User: Which surface of this DUF4426 domain-containing protein from Cellvibrionales does the nanobody cover?

Target: MINLKKIILFYFLAFFSLPSLAEKKPYIDFGEYRVFFSAFNSSFILPKIAGIYGIARGKDKGLVTVGVTLNGKIGGEEVDINGNISNMLAQKQKLNFVEIKDQDAIYYIAPFEYYNEDILKFTINVKPNKGGENFPISFQKKFYYEK

Starting nanobody: QVQLVESGGGLVQAGDSLRLSCAASGRTLSNYLFAWFRQAPGKEREFVAAIMWSFGMTYYADSVRGRFTISKDNAKNTVNLRMNSLKSEDTAIYYCAALELPKKIKLRSLEQYSYWGQGTQVTVSS

Here is the predicted structure of the unmutated complex.
Amino acid sequence: MINLKKIILFYFLAFFSLPSLAEKKPYIDFGEYRVFFSAFNSSFILPKIAGIYGIARGKDKGLVTVGVTLNGKIGGEEVDINGNISNMLAQKQKLNFVEIKDQDAIYYIAPFEYYNEDILKFTINVKPNKGGENFPISFQKKFYYEK
Amino acid sequence: QVQLVESGGGLVQAGDSLRLSCAASGRTLSNYLFAWFRQAPGKEREFVAAIMWSFGMTYYADSVRGRFTISKDNAKNTVNLRMNSLKSEDTAIYYCAALELPKKIKLRSLEQYSYWGQGTQVTVSS
């Protein structure tokens, strides 16, 4: 039990440890599954690369990450995942997730765009590939331009 | 199309530091994951570190975590590997590699990387 939790925590800490040492990664349990999620701004998107990925001038870029673990199993779970973000005007932006497999770790990332001081609602649906129940994730976060 | 050229290899003593650089050229680097692999004599090529250009996310093999740092330089279009506390087992040819981001990435799998540099020799003497 302790060694298994250390192994899972080690993979997720290695995955999430660099961007924020003080932040707690939120998660939600769905039975024996645990869904981790985090959304953050990206400081390496510069104005001179506006137009790449269709980014308009005056927007910054962020990244949302999602990981799923199953209690008693080492590593991450493969899932079907989809989602969107909406602003306070209910304007939607689709999240295009990429699956990343690093040894036993499996997680999903999707870029998004935002204006300074946007409050974005994330609506994400996660379904394990084995079938079964959909795990709905919803959260809000306010984003600021990087200096 | 991405072209990769490594530099900075050499002969150093155990405990020394060394900085490798990979000059990348292409139309859009932001769509790429860059990695360093290494191959010691008589061994298979193995993953060392990776960085996603657009997102800055980094990944390390357990054998180098805490000693090596991968980074990028947007102005120079380079991917760099700072290697501290070098050991004799770090002796290898170091290769820069690039992967255009697909929907699914097996980060440490050689076969996913489409572009490779020529390699640069790092030799660590005792």
């Amino acid at each position: 039990m302790i060694n298994l939790k250390k192994i899972i925590l080690f993979y997720f800490l290695a995955f999430f440890s660099l961007p924020s040492l003080a932040e707690k990664k939120p998660y939600i349990d769905f039975g024996e599954y645990r869904v981790f999620f985090s959304a953050f701004n990206s400081s390496f998107i510069l104005p001179k690369i506006a137009g790449i990925y269709g980014i308009a001038r005056g927007k910054d870029k962020g990244l949302v990450t999602v990981g799923v673990t199953l209690n008693g199993k080492i590593g991450g779970e493969e899932v079907d995942i989809n989602g969107n973000i909406s602003n306070m005007l209910a304007q939607k932006q689709k999240l295009n997730f990429v699956e990343i497999k690093d040894q036993d770790a499996i997680y999903y990332i999707a870029p998004f765009e935002y204006y300074n001081e946007d409050i974005l609602k994330f609506t994400i649906n996660v379904k394990p590939n084995k079938g079964g129940e959909n795990f709905p994730i919803s959260f809000q976060k306010k984003f600021y331009y990087e200096k | 199309q991405v072209q990769l050229v490594e530099s900075g290899g050499g002969l150093v003593q155990a405990g020394d530091s060394l900085r490798l650089s990979c000059a990348a050229s292409g139309r859009t680097l932001s769509n790429y994951l860059f990695a360093w692999f290494r191959q010691a004599p008589g061994k298979e090529r193995e993953f060392v570190a990776a960085i996603m250009w657009s997102f800055g996310m980094t990944y390390y093999a357990d054998s180098v975590r805490g000693r090596f740092t991968i980074s990028k330089d947007n102005a120079k279009n380079t991917v760099n590997l700072r290697m501290n506390s070098l050991k004799s087992e770090d002796t290898a040819i170091y290769y820069c590699a690039a992967l255009e981001l697909p929907k699914k990435i097996k980060l440490r799998s050689l076969e996913q990387y489409s572009y490779w540099g020529q390699g640069t020799q790092v030799t660590v003497s005792s």

Reply: It covers a strand edge and a neighbouring hydrophobic patch. Numbering each chain sequentially, binder CDR3 residues K103, I105 and L107 form backbone hydrogen bonds with target E99 and K101. CDR2 lies against target L63, I100, Y107, I109 and P111. All structures and outcomes here are computed rather than measured.

User: Would you expect the binder substitutions K103S and K106E to destabilise the complex?

Reply: Yes, it is likely much less stable. Binder K103 bonds to the backbone of target E99, and K106 rests against target K101; the variant has no reliable placement. Losing positive charge near an acidic stretch may hurt, but neither substitution is isolated.

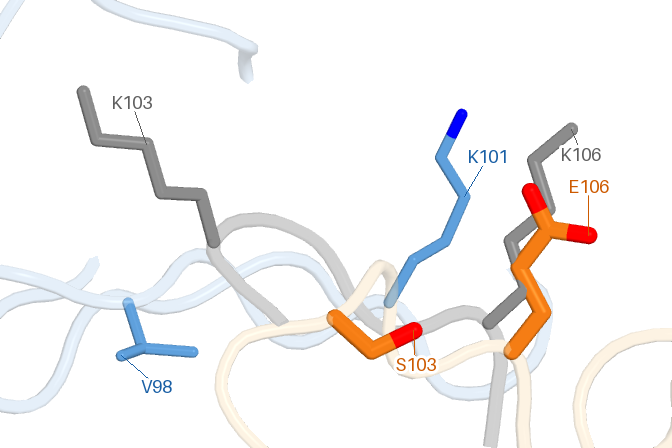
K103S and K106E overlaid near target V98 and K101, with old side chains gray, new ones orange and target residues blue. Only one of the repeated predictions is pictured each time, with dashes for its possible hydrogen bonds; the discussion ignores those that don't recur across predictions.

User: Consider K103L with K104T. Does it raise, lower or preserve binding?

Reply: It lowers predicted binding sharply. Both lysines contact target E99, and without them the model finds no convincing pose. Lost attraction to that glutamate is a plausible cause.

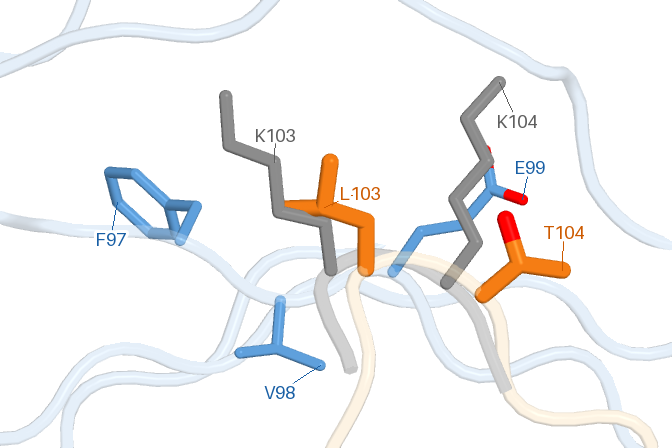
K103L and K104T overlaid near target F97, V98 and E99.

User: Would P102Y with K106Q bind better or worse than the running best?

Reply: Better, by prediction, so both carry forward. Binder Y102 only grazes target V98, as the proline does, and Q106 takes over the lysine's contact with target K101. Binder I105 loses contact with V98. Glutamine may ease repulsion between two lysines, though either substitution could be responsible.

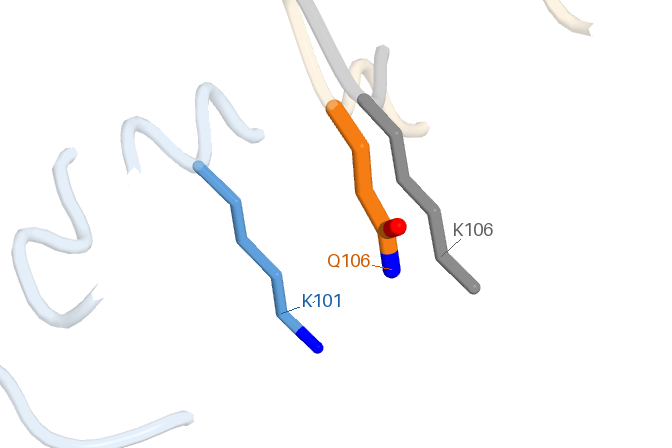
K106Q beside target K101.

User: Does the K103N, Q106P design hold on more tightly?

Reply: Seemingly not; its modelled grip loosens greatly. Contacts with target E99 and K101 give way to an uncertain pose. Proline may distort the paired strand, but losing binder K103 could also matter.

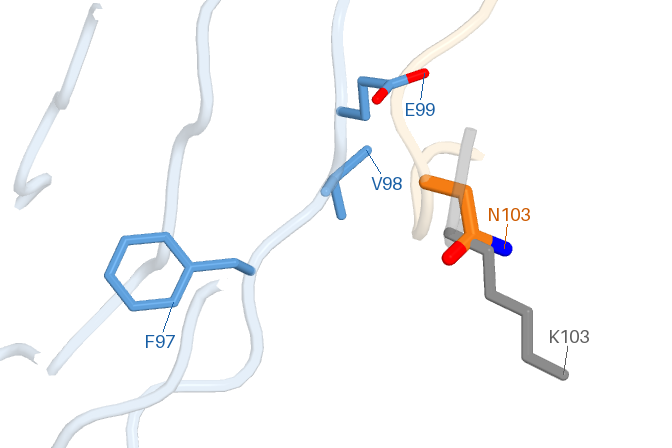
K103N overlaid near target F97, V98 and E99.

User: Does K103T with I105K outperform the running best?

Reply: No, it is predicted to underperform badly, with no dependable pose. Binder I105 bonds to the target backbone and leans on I100, a greasy spot that probably suits lysine poorly. The change to binder K103, beside target E99, may contribute too.

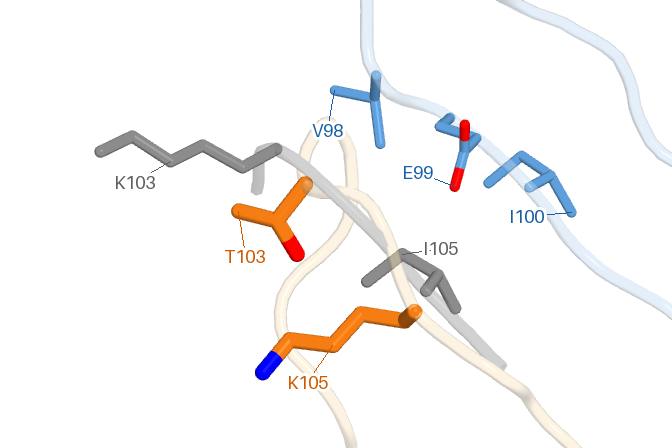
I105K and K103T overlaid near target V98, E99 and I100.

User: Predict the effect of L107Y on complex formation.

Reply: It is predicted to be strongly disfavoured. Binder L107 bonds to the backbone of target K101 and sits against D102. The tyrosine design cannot be placed confidently, perhaps because the ring is too bulky.

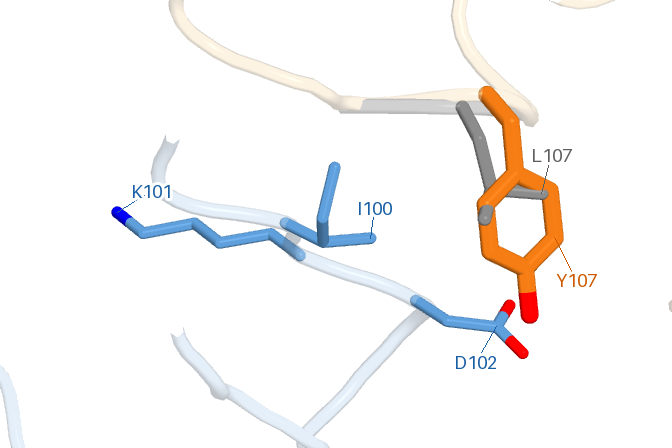
L107Y overlaid near target I100, K101 and D102.

User: Would you expect F55W to destabilise the complex?

Reply: No, stability likely stays about the same, and the running best keeps F55. In CDR2, both rings touch target S42, L63 and P111. Tryptophan trades contact with G62 for I109 and hydrogen-bonds to S42, while binder Y59 stops packing against target Y107. These changes may cancel out.

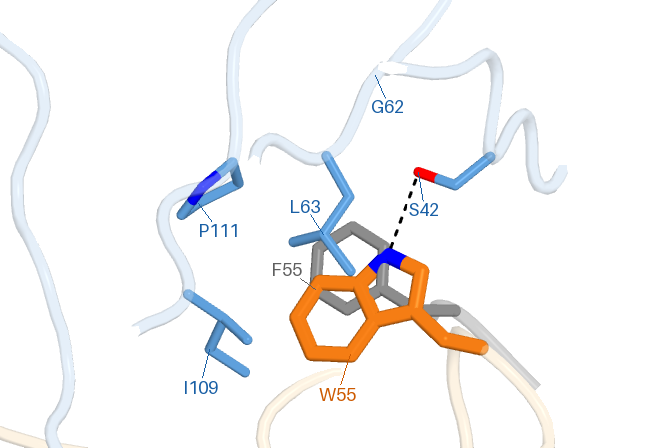
F55W among target S42, G62, L63, I109 and P111.

User: Consider F55W with I105V. What happens to binding?

Reply: Predicted binding rises, and both are kept. W55 retains the phenylalanine's contacts except target G62, V105 preserves the backbone bonds and contact with target I100, and binder M57 reaches target F40. Since F55W alone is neutral, the smaller valine seems to make the difference, possibly in concert with tryptophan.

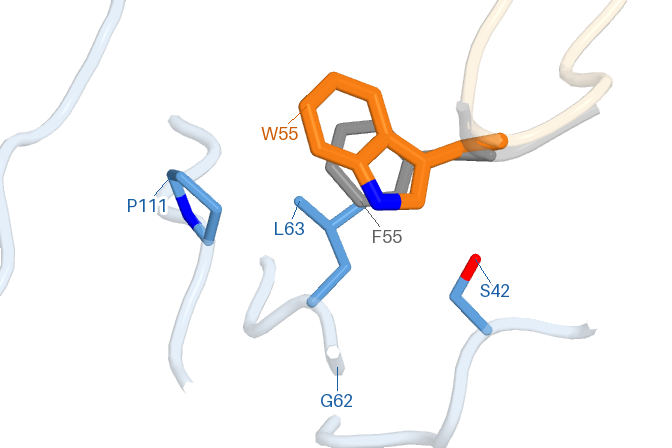
F55W among target S42, G62, L63 and P111.

User: Would V105I with R108E bind better or worse?

Reply: Far worse, the model suggests, with no trustworthy pose. Binder R108 forms a salt bridge with target D102 and a hydrogen bond with Q103. Glutamate would probably repel D102. It is the likelier culprit, since earlier designs accommodate I105, but it is not tested alone.

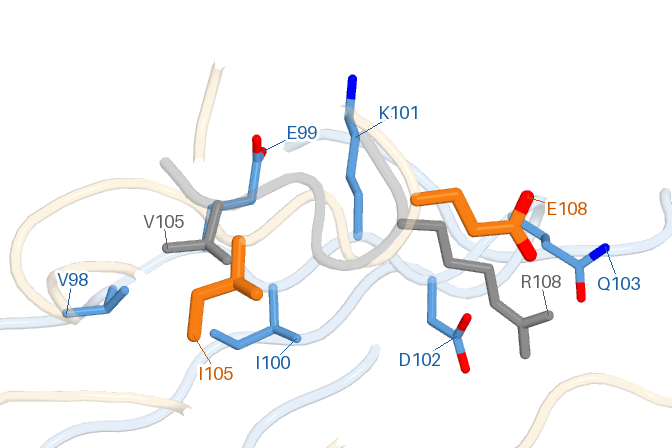
V105I and R108E overlaid along target V98 through Q103.

User: Does the L107R design grip more tightly?

Reply: Seemingly not; its predicted hold is much weaker. Leucine fits against target D102, whereas arginine leaves the pose unresolved. An opposite charge might look attractive there, but the tyrosine and arginine results together suggest that fit matters more.

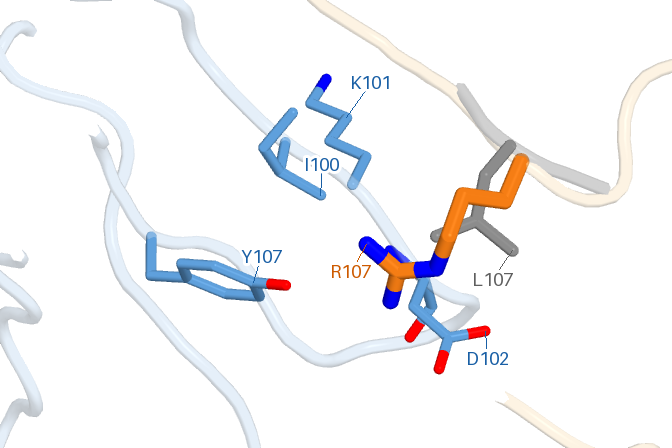
L107R overlaid near target I100, K101, D102 and Y107.

User: Does V105T outperform the running best?

Reply: No, its computed binding is far poorer. Threonine keeps the backbone bonds to target E99 and K101 but loses valine's contact with I100. The pose shifts, and binder M57 leaves target L63. The two side chains are similar in shape, so replacing a methyl with a polar hydroxyl is probably the problem.

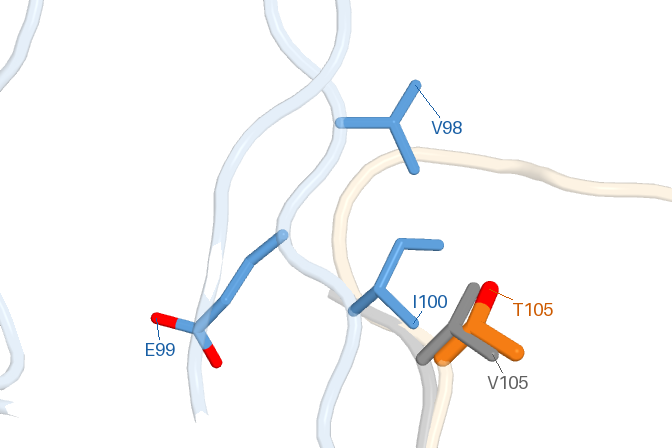
V105T beside target V98, E99 and I100.

User: Predict the effect of Y59H on complex formation.

Reply: It is predicted to be favoured, and H59 joins the running best. This CDR2 histidine keeps the tyrosine's hydrogen bond and packing with target Y107 and adds a hydrogen bond to target D102, which may explain the gain. Binder M52 and M57 also gain contact with Y107, while M57 leaves target F40 and L63.

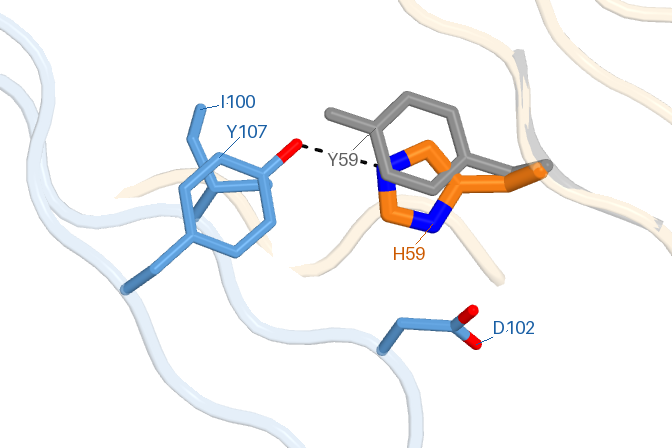
Y59H overlaid near target I100, D102 and Y107.

User: Would you expect K103T with V105I to destabilise the complex?

Reply: Yes, severe destabilisation is predicted. Both positions pair with the target backbone in the running best, but the variant has no clear docking position. It removes a charge near target E99 and adds bulk beside I100, and these effects cannot be separated.

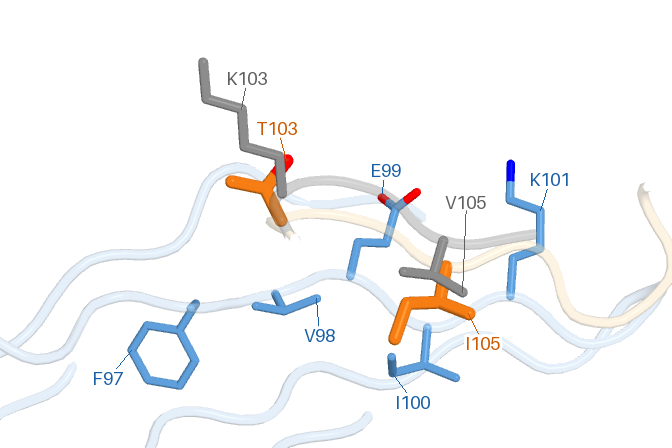
V105I and K103T overlaid along target F97 through K101.

User: Consider L107Y on this running best. Does it raise, lower or preserve binding?

Reply: It again lowers predicted binding steeply. Leucine's contacts with target K101 and D102 give way to an unreliable pose, so the intervening substitutions apparently make no room for the ring.

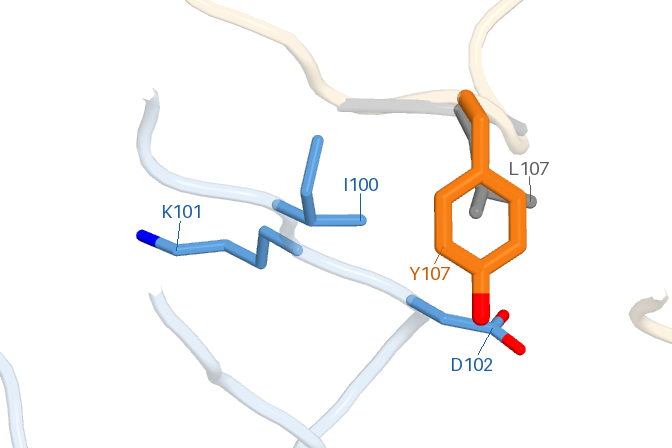
L107Y overlaid near target I100, K101 and D102.

User: Would K103V alone bind better or worse?

Reply: Much worse, by prediction, with no credible placement, so changing this lysine can be damaging by itself. Its backbone bond to target E99 does not explain that, since valine could make it too. Every replacement tried removes the positive charge, which may be what counts.

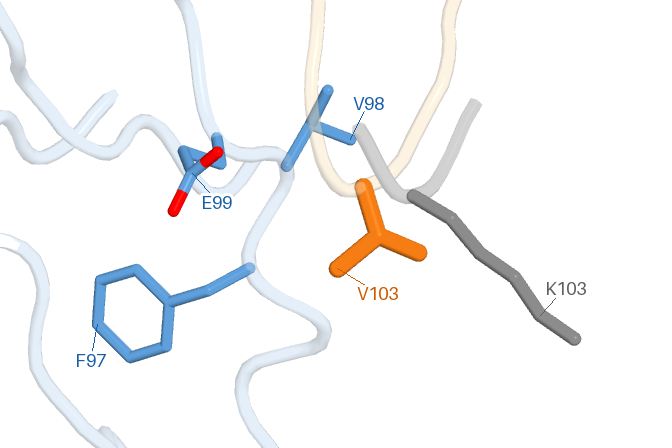
K103V overlaid near target F97, V98 and E99.

User: With H59 present, does L107R hold on more tightly?

Reply: Seemingly not; its expected grip is again far looser. Leucine's contacts with target K101 and D102 have no dependable counterpart, consistent with arginine being too long or too polar here.

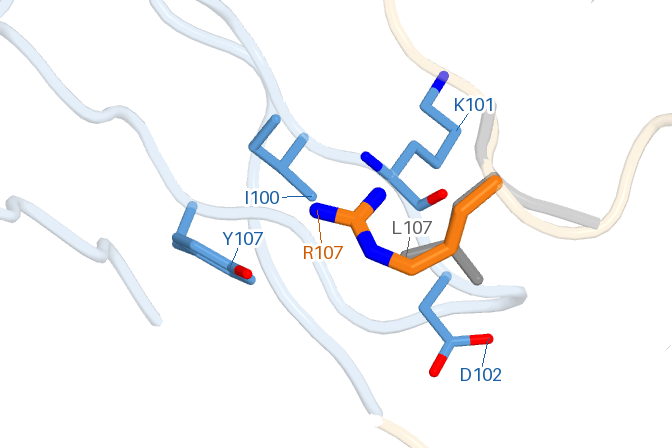
L107R overlaid near target I100, K101, D102 and Y107.

User: Which design is best overall?

Reply: The one carrying F55W, Y59H, P102Y, I105V and K106Q. Its interface is confidently modelled, and its predicted binding is far better than the starting nanobody's.

Sequence: QVQLVESGGGLVQAGDSLRLSCAASGRTLSNYLFAWFRQAPGKEREFVAAIMWSWGMTHYADSVRGRFTISKDNAKNTVNLRMNSLKSEDTAIYYCAALELYKKVQLRSLEQYSYWGQGTQVTVSS

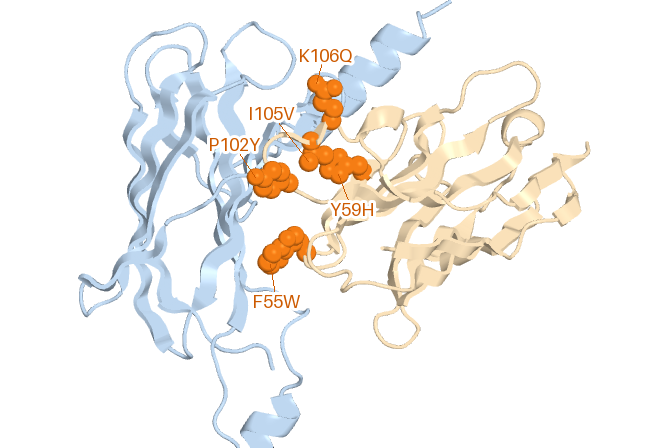
The whole complex, with the target pale blue, the binder pale orange and the substituted side chains as orange spheres.

User: What does this target want from a binder?

Reply: The predictions favour a CDR3 strand paired with the backbone of target E99 and K101. On the binder, that means lysine at 103, a small hydrophobic valine at 105 against target I100, leucine at 107, and arginine at 108 reaching target D102 and Q103. Binder Y102 and Q106 are supported only as a pair.

In CDR2, they favour an aromatic ring at 55 over target L63 and P111, and histidine at 59 bridging target D102 and Y107, with binder M52 and M57 packing nearby.

They argue against replacing binder K103, placing polar side chains at 105, or putting tyrosine or arginine at 107. Glutamate at 106 or 108 and proline at 106 also look risky, though each appears only alongside another substitution.